A nanobody against bacterial ribosomal protein bS6

The starting design is a nanobody that rests mainly on the strands of bS6, a protein of the bacterial small ribosomal subunit.

Target sequence: MTKYELTLLLPEEAEVKNIKELITILKGKIEKEDTWGKRNLAYPIKKAASAFYFHWLIDIDHGNVNELKKKLNFNEKLIRYLLLKI

Starting nanobody: QVQLVESGGGLVQAGGSLRLSCAASERISGLYTVGWFRQAPGKEREFVAAIIPRLGVIDYADSVKGRFTISRDNNKNTISLQMNSLKPEDTAVYYCAARNSSRISTRPEDYDHWGQGTQVTVSS

Predicted starting complex, target first:
């Protein structure tokens, strides 16, 4: 298990549920959740001027990180994400 | 190690505008959170604005909302603070700061790297 910061921008708060399920399927854990609500963007991204902003601390096995990134990259609802190893 | 250098400070009359810039020794795309703080004489540093450059997320202190705009200049590798409708109460040393996290914070102690500051003076 390796610790990461996962930051998510989503158009709807409800879409976060699918990402939580993905982390569980990949045998990860969400250690801390910060939900910031809707925040303005410096410029429109995917036609959105604002997004729901989440910042999580997660534990996930290093061998599953590439699959996590692959699934996040193909998630059509996800505006942007950032995964930072701690 | 990240080095941050502020520029664009000066003297301006109330109601005027200034644009501050923060240059970084590393690419802005490699910074996680960049904030502007300010400190008036005899006061603590206070949060002004922040941006997560890679995500485009922004935040402002209530006292500057609607008057100040934080932005990233991709061509110049800088983070800028456009300050409009300036008031004497905006007089302070303005600091650029960076944080090794993509979680915005309004607390100065959560920021890891600081510039030397630039003076902004707003006269009546």
């Amino acid at each position: 298990m390796t610790k990461y910061e996962l930051t998510l921008l989503l158009p709807e708060e409800a879409e976060v549920k699918n990402i939580k399920e993905l982390i569980t399927i990949l045998k990860g854990k969400i250690e801390k959740e910060d939900t910031w609500g809707k925040r303005n963007l410096a410029y429109p991204i995917k036609k959105a001027a604002s997004a729901f902003y989440f910042h999580w601390l997660i534990d996930i096995d290093h061998g599953n990180v590439n699959e996590l990134k692959k699934k996040l990259n193909f998630n059509e609802k996800l505006i942007r994400y950032l995964l930072l190893k701690i | 190690q990240v080095q941050l250098v502020e520029s664009g400070g000066g003297l301006v009359q109330a109601g005027g505008s200034l644009r501050l810039s923060c240059a970084a020794s590393e690419r802005i795309s490699g910074l996680y959170t960049v904030g502007w703080f300010r400190q008036a004489p005899g006061k603590e540093r206070e949060f002004v604005a922040a941006i997560i450059p890679r995500l485009g997320v922004i935040d402002y202190a209530d006292s500057v909302k609607g008057r100040f705009t934080i932005s990233r200049d991709n061509n110049k590798n800088t983070i800028s603070l456009q300050m409009n409708s300036l008031k004497p109460e905006d007089t302070a040393v303005y600091y650029c700061a960076a944080r090794n996290s993509s979680r915005i914070s309004t607390r100065p102690e959560d920021y890891d790297h600081w510039g030397q500051g630039t003076q902004v003076t707003v006269s009546s």

Numbering runs sequentially along each chain, not by an antibody scheme. The binder's CDR2 loop pairs its backbone with target Asn40 and Ala42 and lies against Leu9, Tyr53 and Leu82. CDR3 reaches target Glu5, Thr7, Asp34 and Trp36, while CDR1 touches target Leu84. All structures and binding changes here are computed, with none measured experimentally. Each variant makes replacements in the baseline, the best design so far.

The first variant is R54W+G56Y+R103L. Binder Arg54 touches target Arg80 and Leu82, Gly56 pairs with target Ala42, and Arg103 forms a salt bridge with target Asp34. Predicted affinity decreases. The new tyrosine reaches target Tyr43 and Ile45, and the tryptophan bonds to the target Tyr81 backbone. Losing the salt bridge and a backbone bond to target Tyr53 may outweigh these gains.

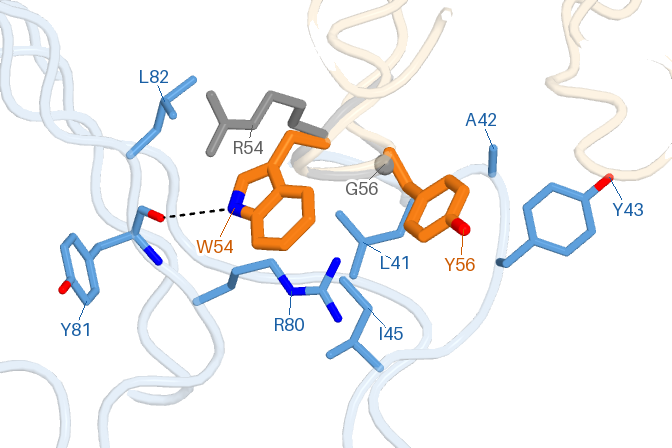
G56Y and R54W near target Ala42, Tyr43 and Arg80, with old side chains gray, new ones orange and target residues blue. Only one of the repeated predictions is pictured each time, with dashes for its possible hydrogen bonds; the text goes by what most predictions agree on, which may be fewer bonds.

I58W enlarges a binder residue that pairs with the target Asn40 backbone and lies against Leu41 and Ala42. This variant ranks lower. Tryptophan keeps those neighbours but loses the pairing, and CDR3 gives up hydrogen bonds too, suggesting that the bulk shifts the binder.

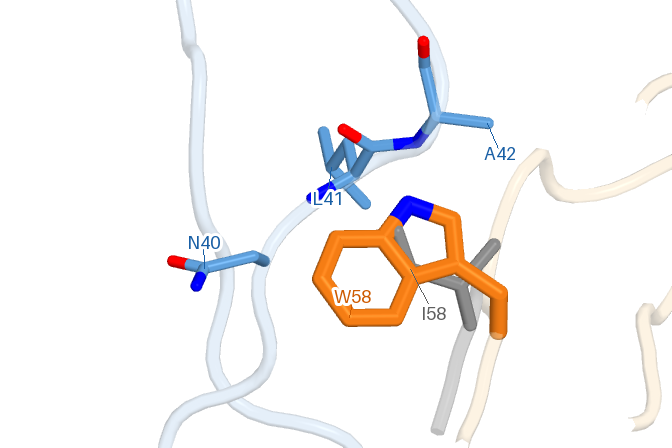
I58W beside target Asn40, Leu41 and Ala42.

I52Y+I58N replaces the binder isoleucines resting on target Tyr53 and on target Asn40 through Ala42. Computed binding goes down sharply. The binder cannot be placed reliably, so no contacts explain the result.

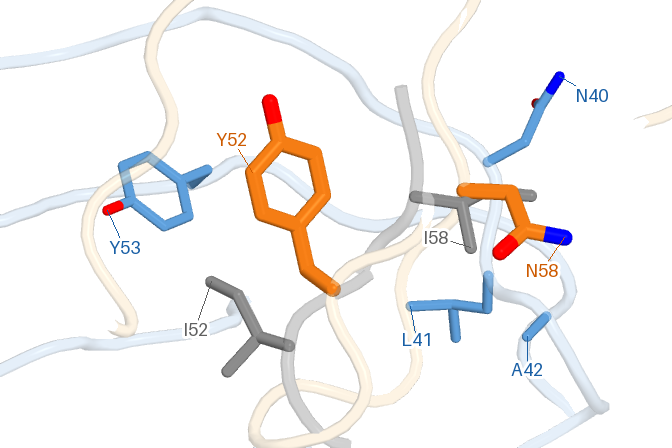
I52Y and I58N with target Asn40, Ala42 and Tyr53.

In R54Y+S102H+I104F, the old arginine touches target Arg80 and Leu82, the serine hydrogen-bonds to target Glu5 and Thr7, and the isoleucine leans on target Trp36. The modelled interface deteriorates. The rings add packing, but binder His102 lacks the serine's side-chain bonds, a possible cost.

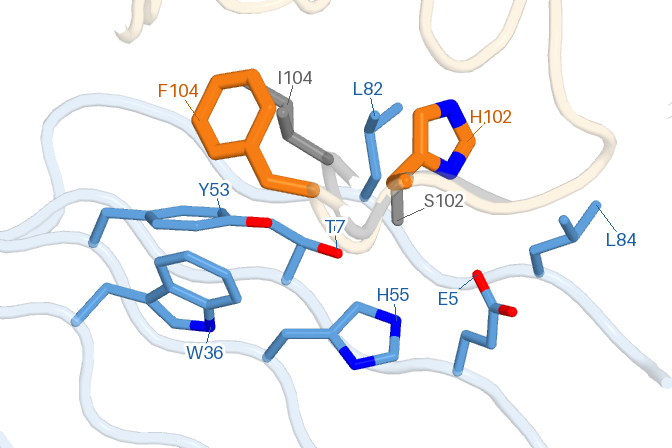
S102H and I104F among target Glu5, Thr7, Trp36 and Tyr53.

I58T+S101N alters binder Ile58, beside target Asn40 and Leu41, and binder Ser101, which hydrogen-bonds to target Glu5. Predicted affinity decreases greatly. The threonine trades some packing for an added bond to the target Asn40 backbone, while the asparagine hardly reaches Glu5. That lost bond may matter, though neither replacement is tested alone.

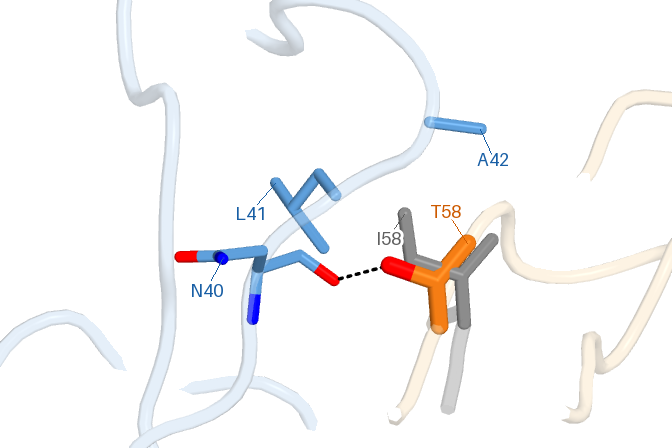
I58T beside target Asn40, Leu41 and Ala42.

I58E+D59S+R103H changes the same isoleucine along with binder Asp59 and Arg103, the salt-bridge partners of target Arg39 and Asp34. It ranks far lower. Both bridges become hydrogen bonds, and the glutamate leaves target Leu41 untouched. Weaker charge pairing and reduced packing could both contribute.

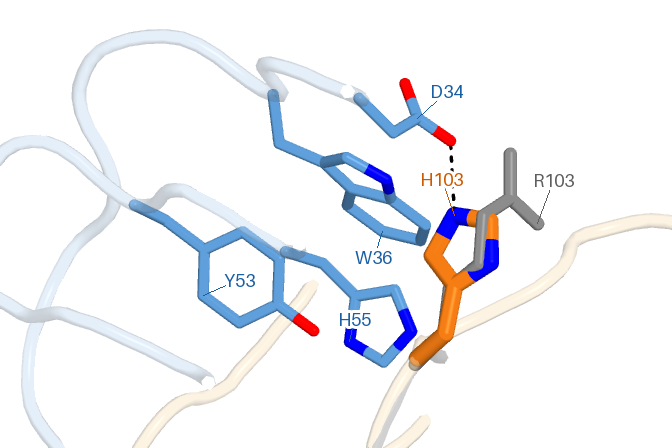
R103H near target Asp34, Trp36 and His55.

S102Y+I104P replaces the serine bonded to target Glu5 and Thr7 and the isoleucine whose backbone bonds to target Tyr53. The pair is predicted to diminish binding greatly. The tyrosine reaches target Leu82 and Leu84 but loses the serine's side-chain bonds. Proline has no amide hydrogen, which probably explains why its bond to Tyr53 is missing.

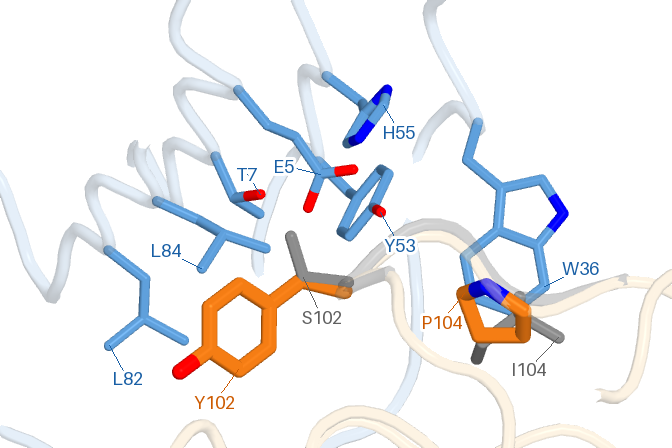
S102Y and I104P with target Glu5, Trp36, Tyr53 and Leu82.

I58T+S102T exchanges the isoleucine along target Asn40 through Ala42 and the serine at target Glu5 and Thr7. Computed binding goes up, and both replacements enter the baseline. Binder Thr58 adds a bond to the target Asn40 backbone, binder Thr102 preserves the serine's bonds, and binder Val57 gains contact with target Arg39. A compact hydroxyl-bearing side chain seems to suit both sites. Since I58T appears here too, suspicion for the earlier drop falls on S101N.

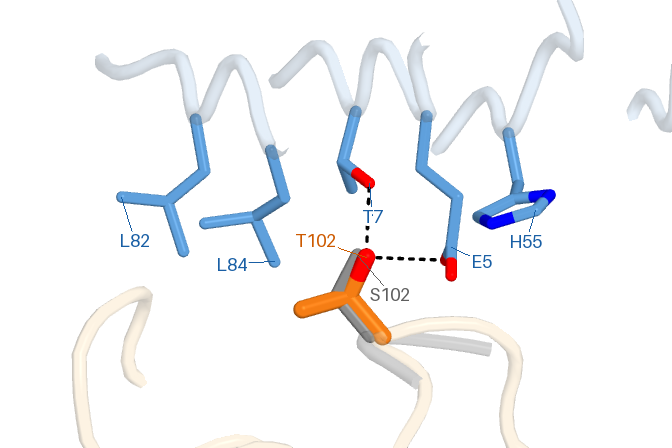
S102T near target Glu5 and Thr7.

T102P removes the threonine that bonds to target Glu5, Thr7 and Tyr53. The modelled interface deteriorates markedly. Proline keeps the backbone bond to Tyr53 and meets target Leu82 and Leu84, but in this setting the packing apparently cannot repay the lost polar contacts.

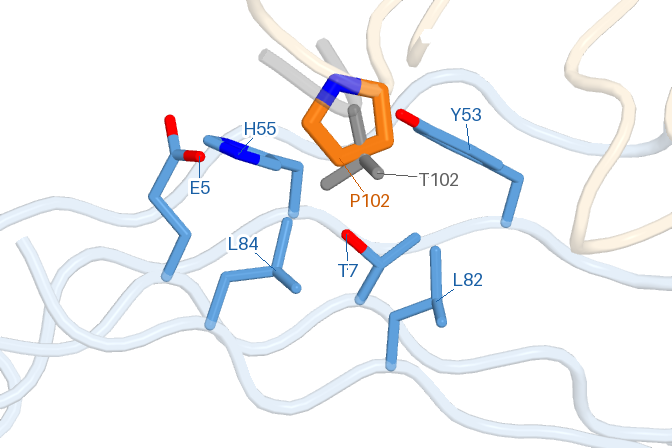
T102P among target Glu5, Thr7, Leu82 and Leu84.

V57L+T102V+I104K changes the valine on target Leu9, Arg39 and Tyr53, the threonine at target Glu5 and Thr7, and the isoleucine on target Trp36 and Tyr53. Predicted affinity decreases steeply. Binder Val102 loses the threonine's hydrogen bonds, and backbone pairing with target Asn40 disappears. Binder Lys104 also sits near target Arg39, where like charges probably repel.

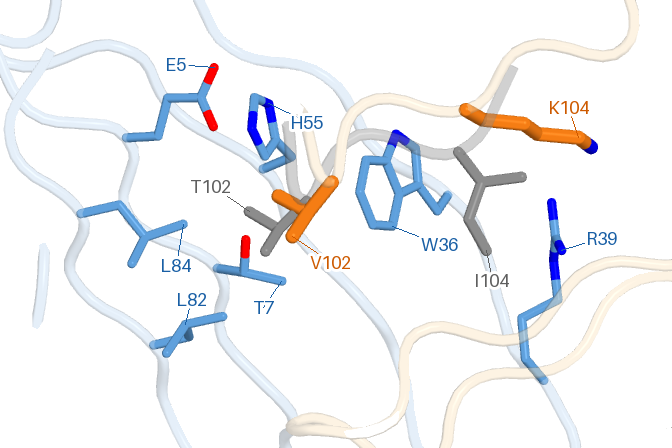
T102V and I104K with target Glu5, Trp36 and Arg39.

I104L reshapes the binder side chain lying against target Trp36 and Tyr53. It ranks higher and is carried forward. Leucine keeps the same partners and the backbone bond to Tyr53, while binder Arg103 loses contact with target Trp36. The contacts do not explain the gain, though leucine's branching may fit the rings better.

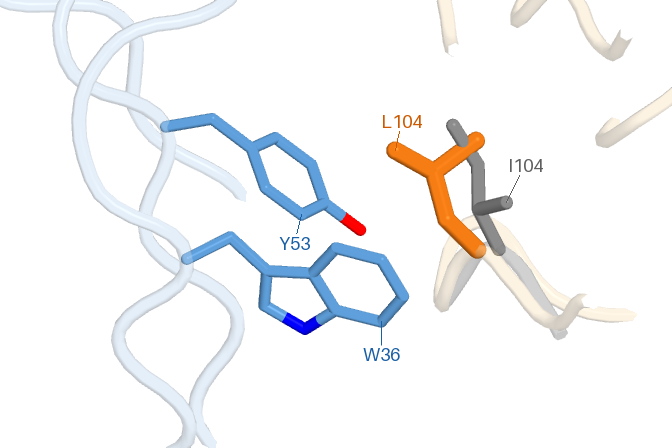
I104L against target Trp36 and Tyr53.

R54Q+R103L+L104Y replaces that leucine and the arginines engaging target Arg80 and Asp34. Computed binding goes far down. The backbone bond to Arg80 and the salt bridge vanish, and the tyrosine lacks leucine's packing against target Tyr53. Any of these losses could contribute.

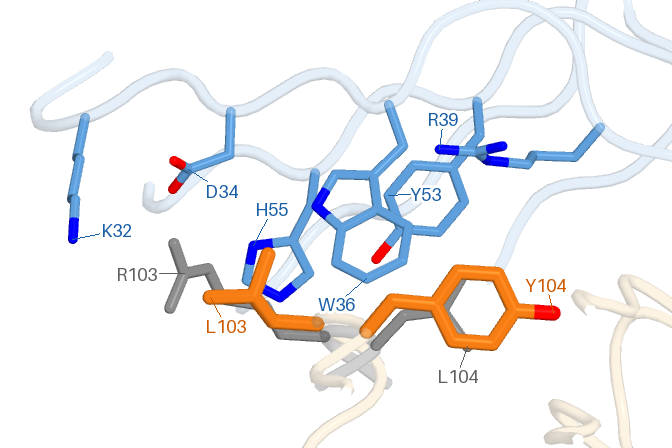
R103L and L104Y near target Asp34, Trp36 and Tyr53.

T102P returns on the baseline carrying Leu104, where the threonine's side chain bonds to target Thr7 but no longer to Glu5. Predicted affinity is about unchanged. Proline again meets target Leu82 and Leu84, and perhaps costs less now because the threonine has less bonding to surrender.

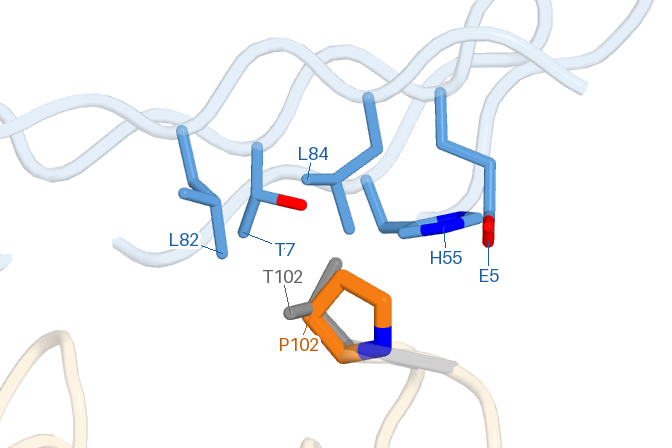
T102P beside target Thr7, Leu82 and Leu84.

Y32H+R54F+V57L alters the tyrosine on target Leu84, the arginine on target Arg80 and Leu82, and the valine on target Leu9, Arg39 and Tyr53. The variant ranks lower. Each new residue keeps its predecessor's partners, so the contacts leave the decline unexplained.

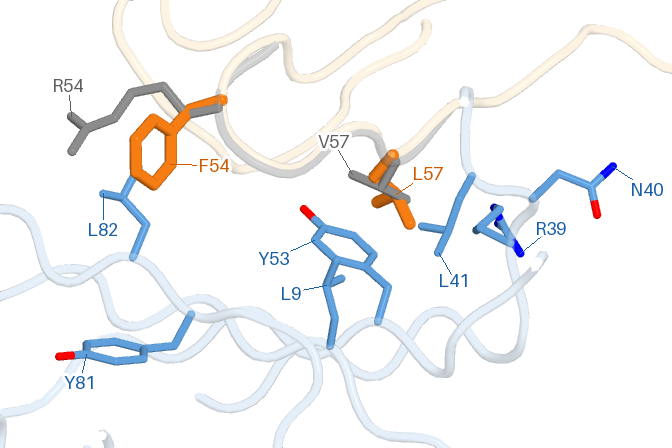
V57L and R54F with target Leu9, Arg39, Tyr53 and Leu82.

In Y32R+L55I+T58I, the old tyrosine touches target Leu84, the leucine meets target Thr7 and Arg80 through Leu82, and the threonine bonds to target Asn40. Computed binding holds roughly steady, and the baseline stays. Binder Arg32 forms a salt bridge with target Glu5, and binder Ile55 reaches target Leu9. Binder Ile58 exchanges a hydrogen bond for packing, so gains and losses may cancel.

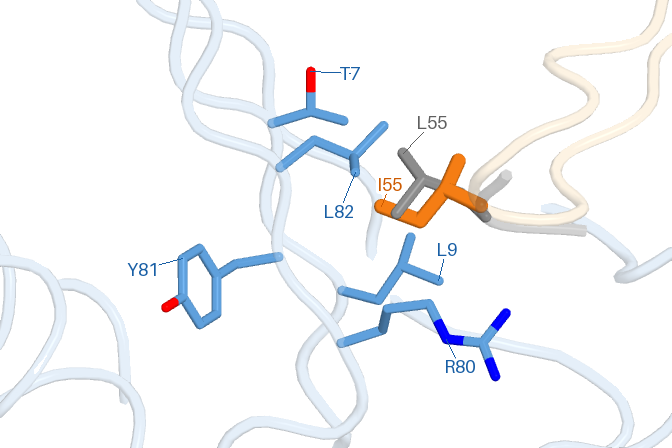
L55I among target Thr7, Leu9 and Tyr81.

I52V+D59N+T102P changes the isoleucine on target Tyr53, the aspartate paired with target Arg39, and the threonine bonded to target Glu5, Thr7 and Tyr53. The combination is predicted to boost binding and becomes the baseline. Binder Val52 has no stable target contact, while binder Asn59 hydrogen-bonds to Arg39 and joins binder Thr106 against target Trp36. The proline lies on target Thr7, Leu82 and Leu84. Broader packing may offset the lost salt bridge and hydrogen bonds, but no replacement can take sole credit.

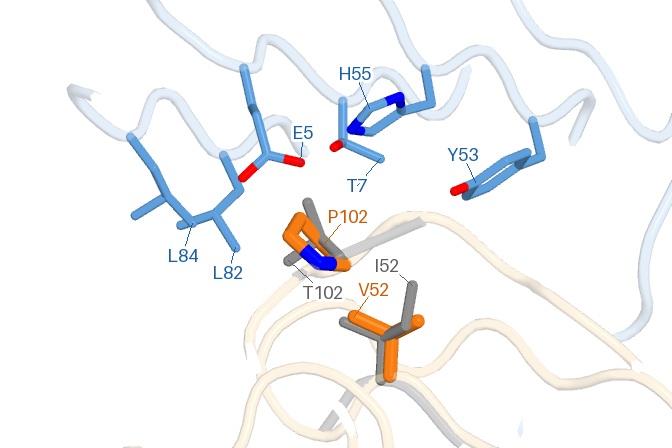
T102P and I52V with target Thr7, Tyr53, Leu82 and Leu84.

The best design overall carries I52V+I58T+D59N+S102P+I104L. It ranks far higher than the start, and its interface is predicted with confidence.

Final nanobody: QVQLVESGGGLVQAGGSLRLSCAASERISGLYTVGWFRQAPGKEREFVAAIVPRLGVTNYADSVKGRFTISRDNNKNTISLQMNSLKPEDTAVYYCAARNSPRLSTRPEDYDHWGQGTQVTVSS

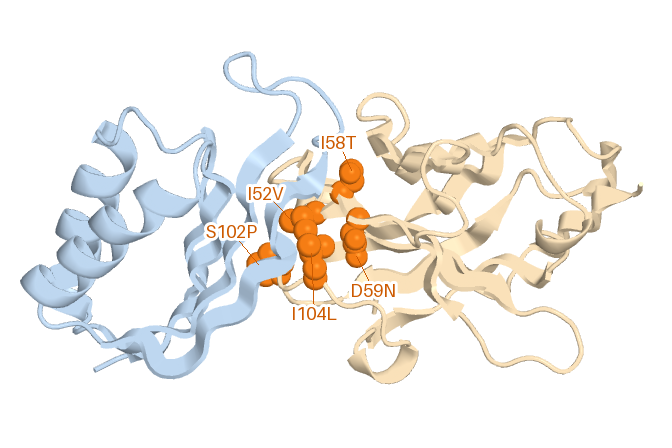
The final complex, with the target pale blue, the binder pale orange and side chains that differ from the start as orange spheres.

Against this target, the predictions favor a CDR2 whose backbone, at Gly56 and Thr58, pairs with target Ala42 and Asn40. Threonine or isoleucine fits binder position 58, whereas tryptophan disrupts the pairing. Modest aliphatic side chains at binder positions 55 and 57 cover target Thr7, Leu9, Tyr53 and Leu82, and asparagine or aspartate at binder position 59 engages target Arg39.

In CDR3, they favor keeping Ser101 for target Glu5 and Arg103 for target Asp34, although that evidence comes from combined replacements. Leucine is preferred at binder position 104, against target Trp36 and Tyr53. Binder position 102 suits a compact residue, either one with a hydroxyl or a proline, whose value depends on the rest of the design. Variants with aromatics at binder positions 54, 102 or 104, or with lysine or proline at 104, all rank lower, though always alongside other changes. Overall, the predictions favor close-fitting side chains that preserve backbone pairing over bulky ones that merely add contacts.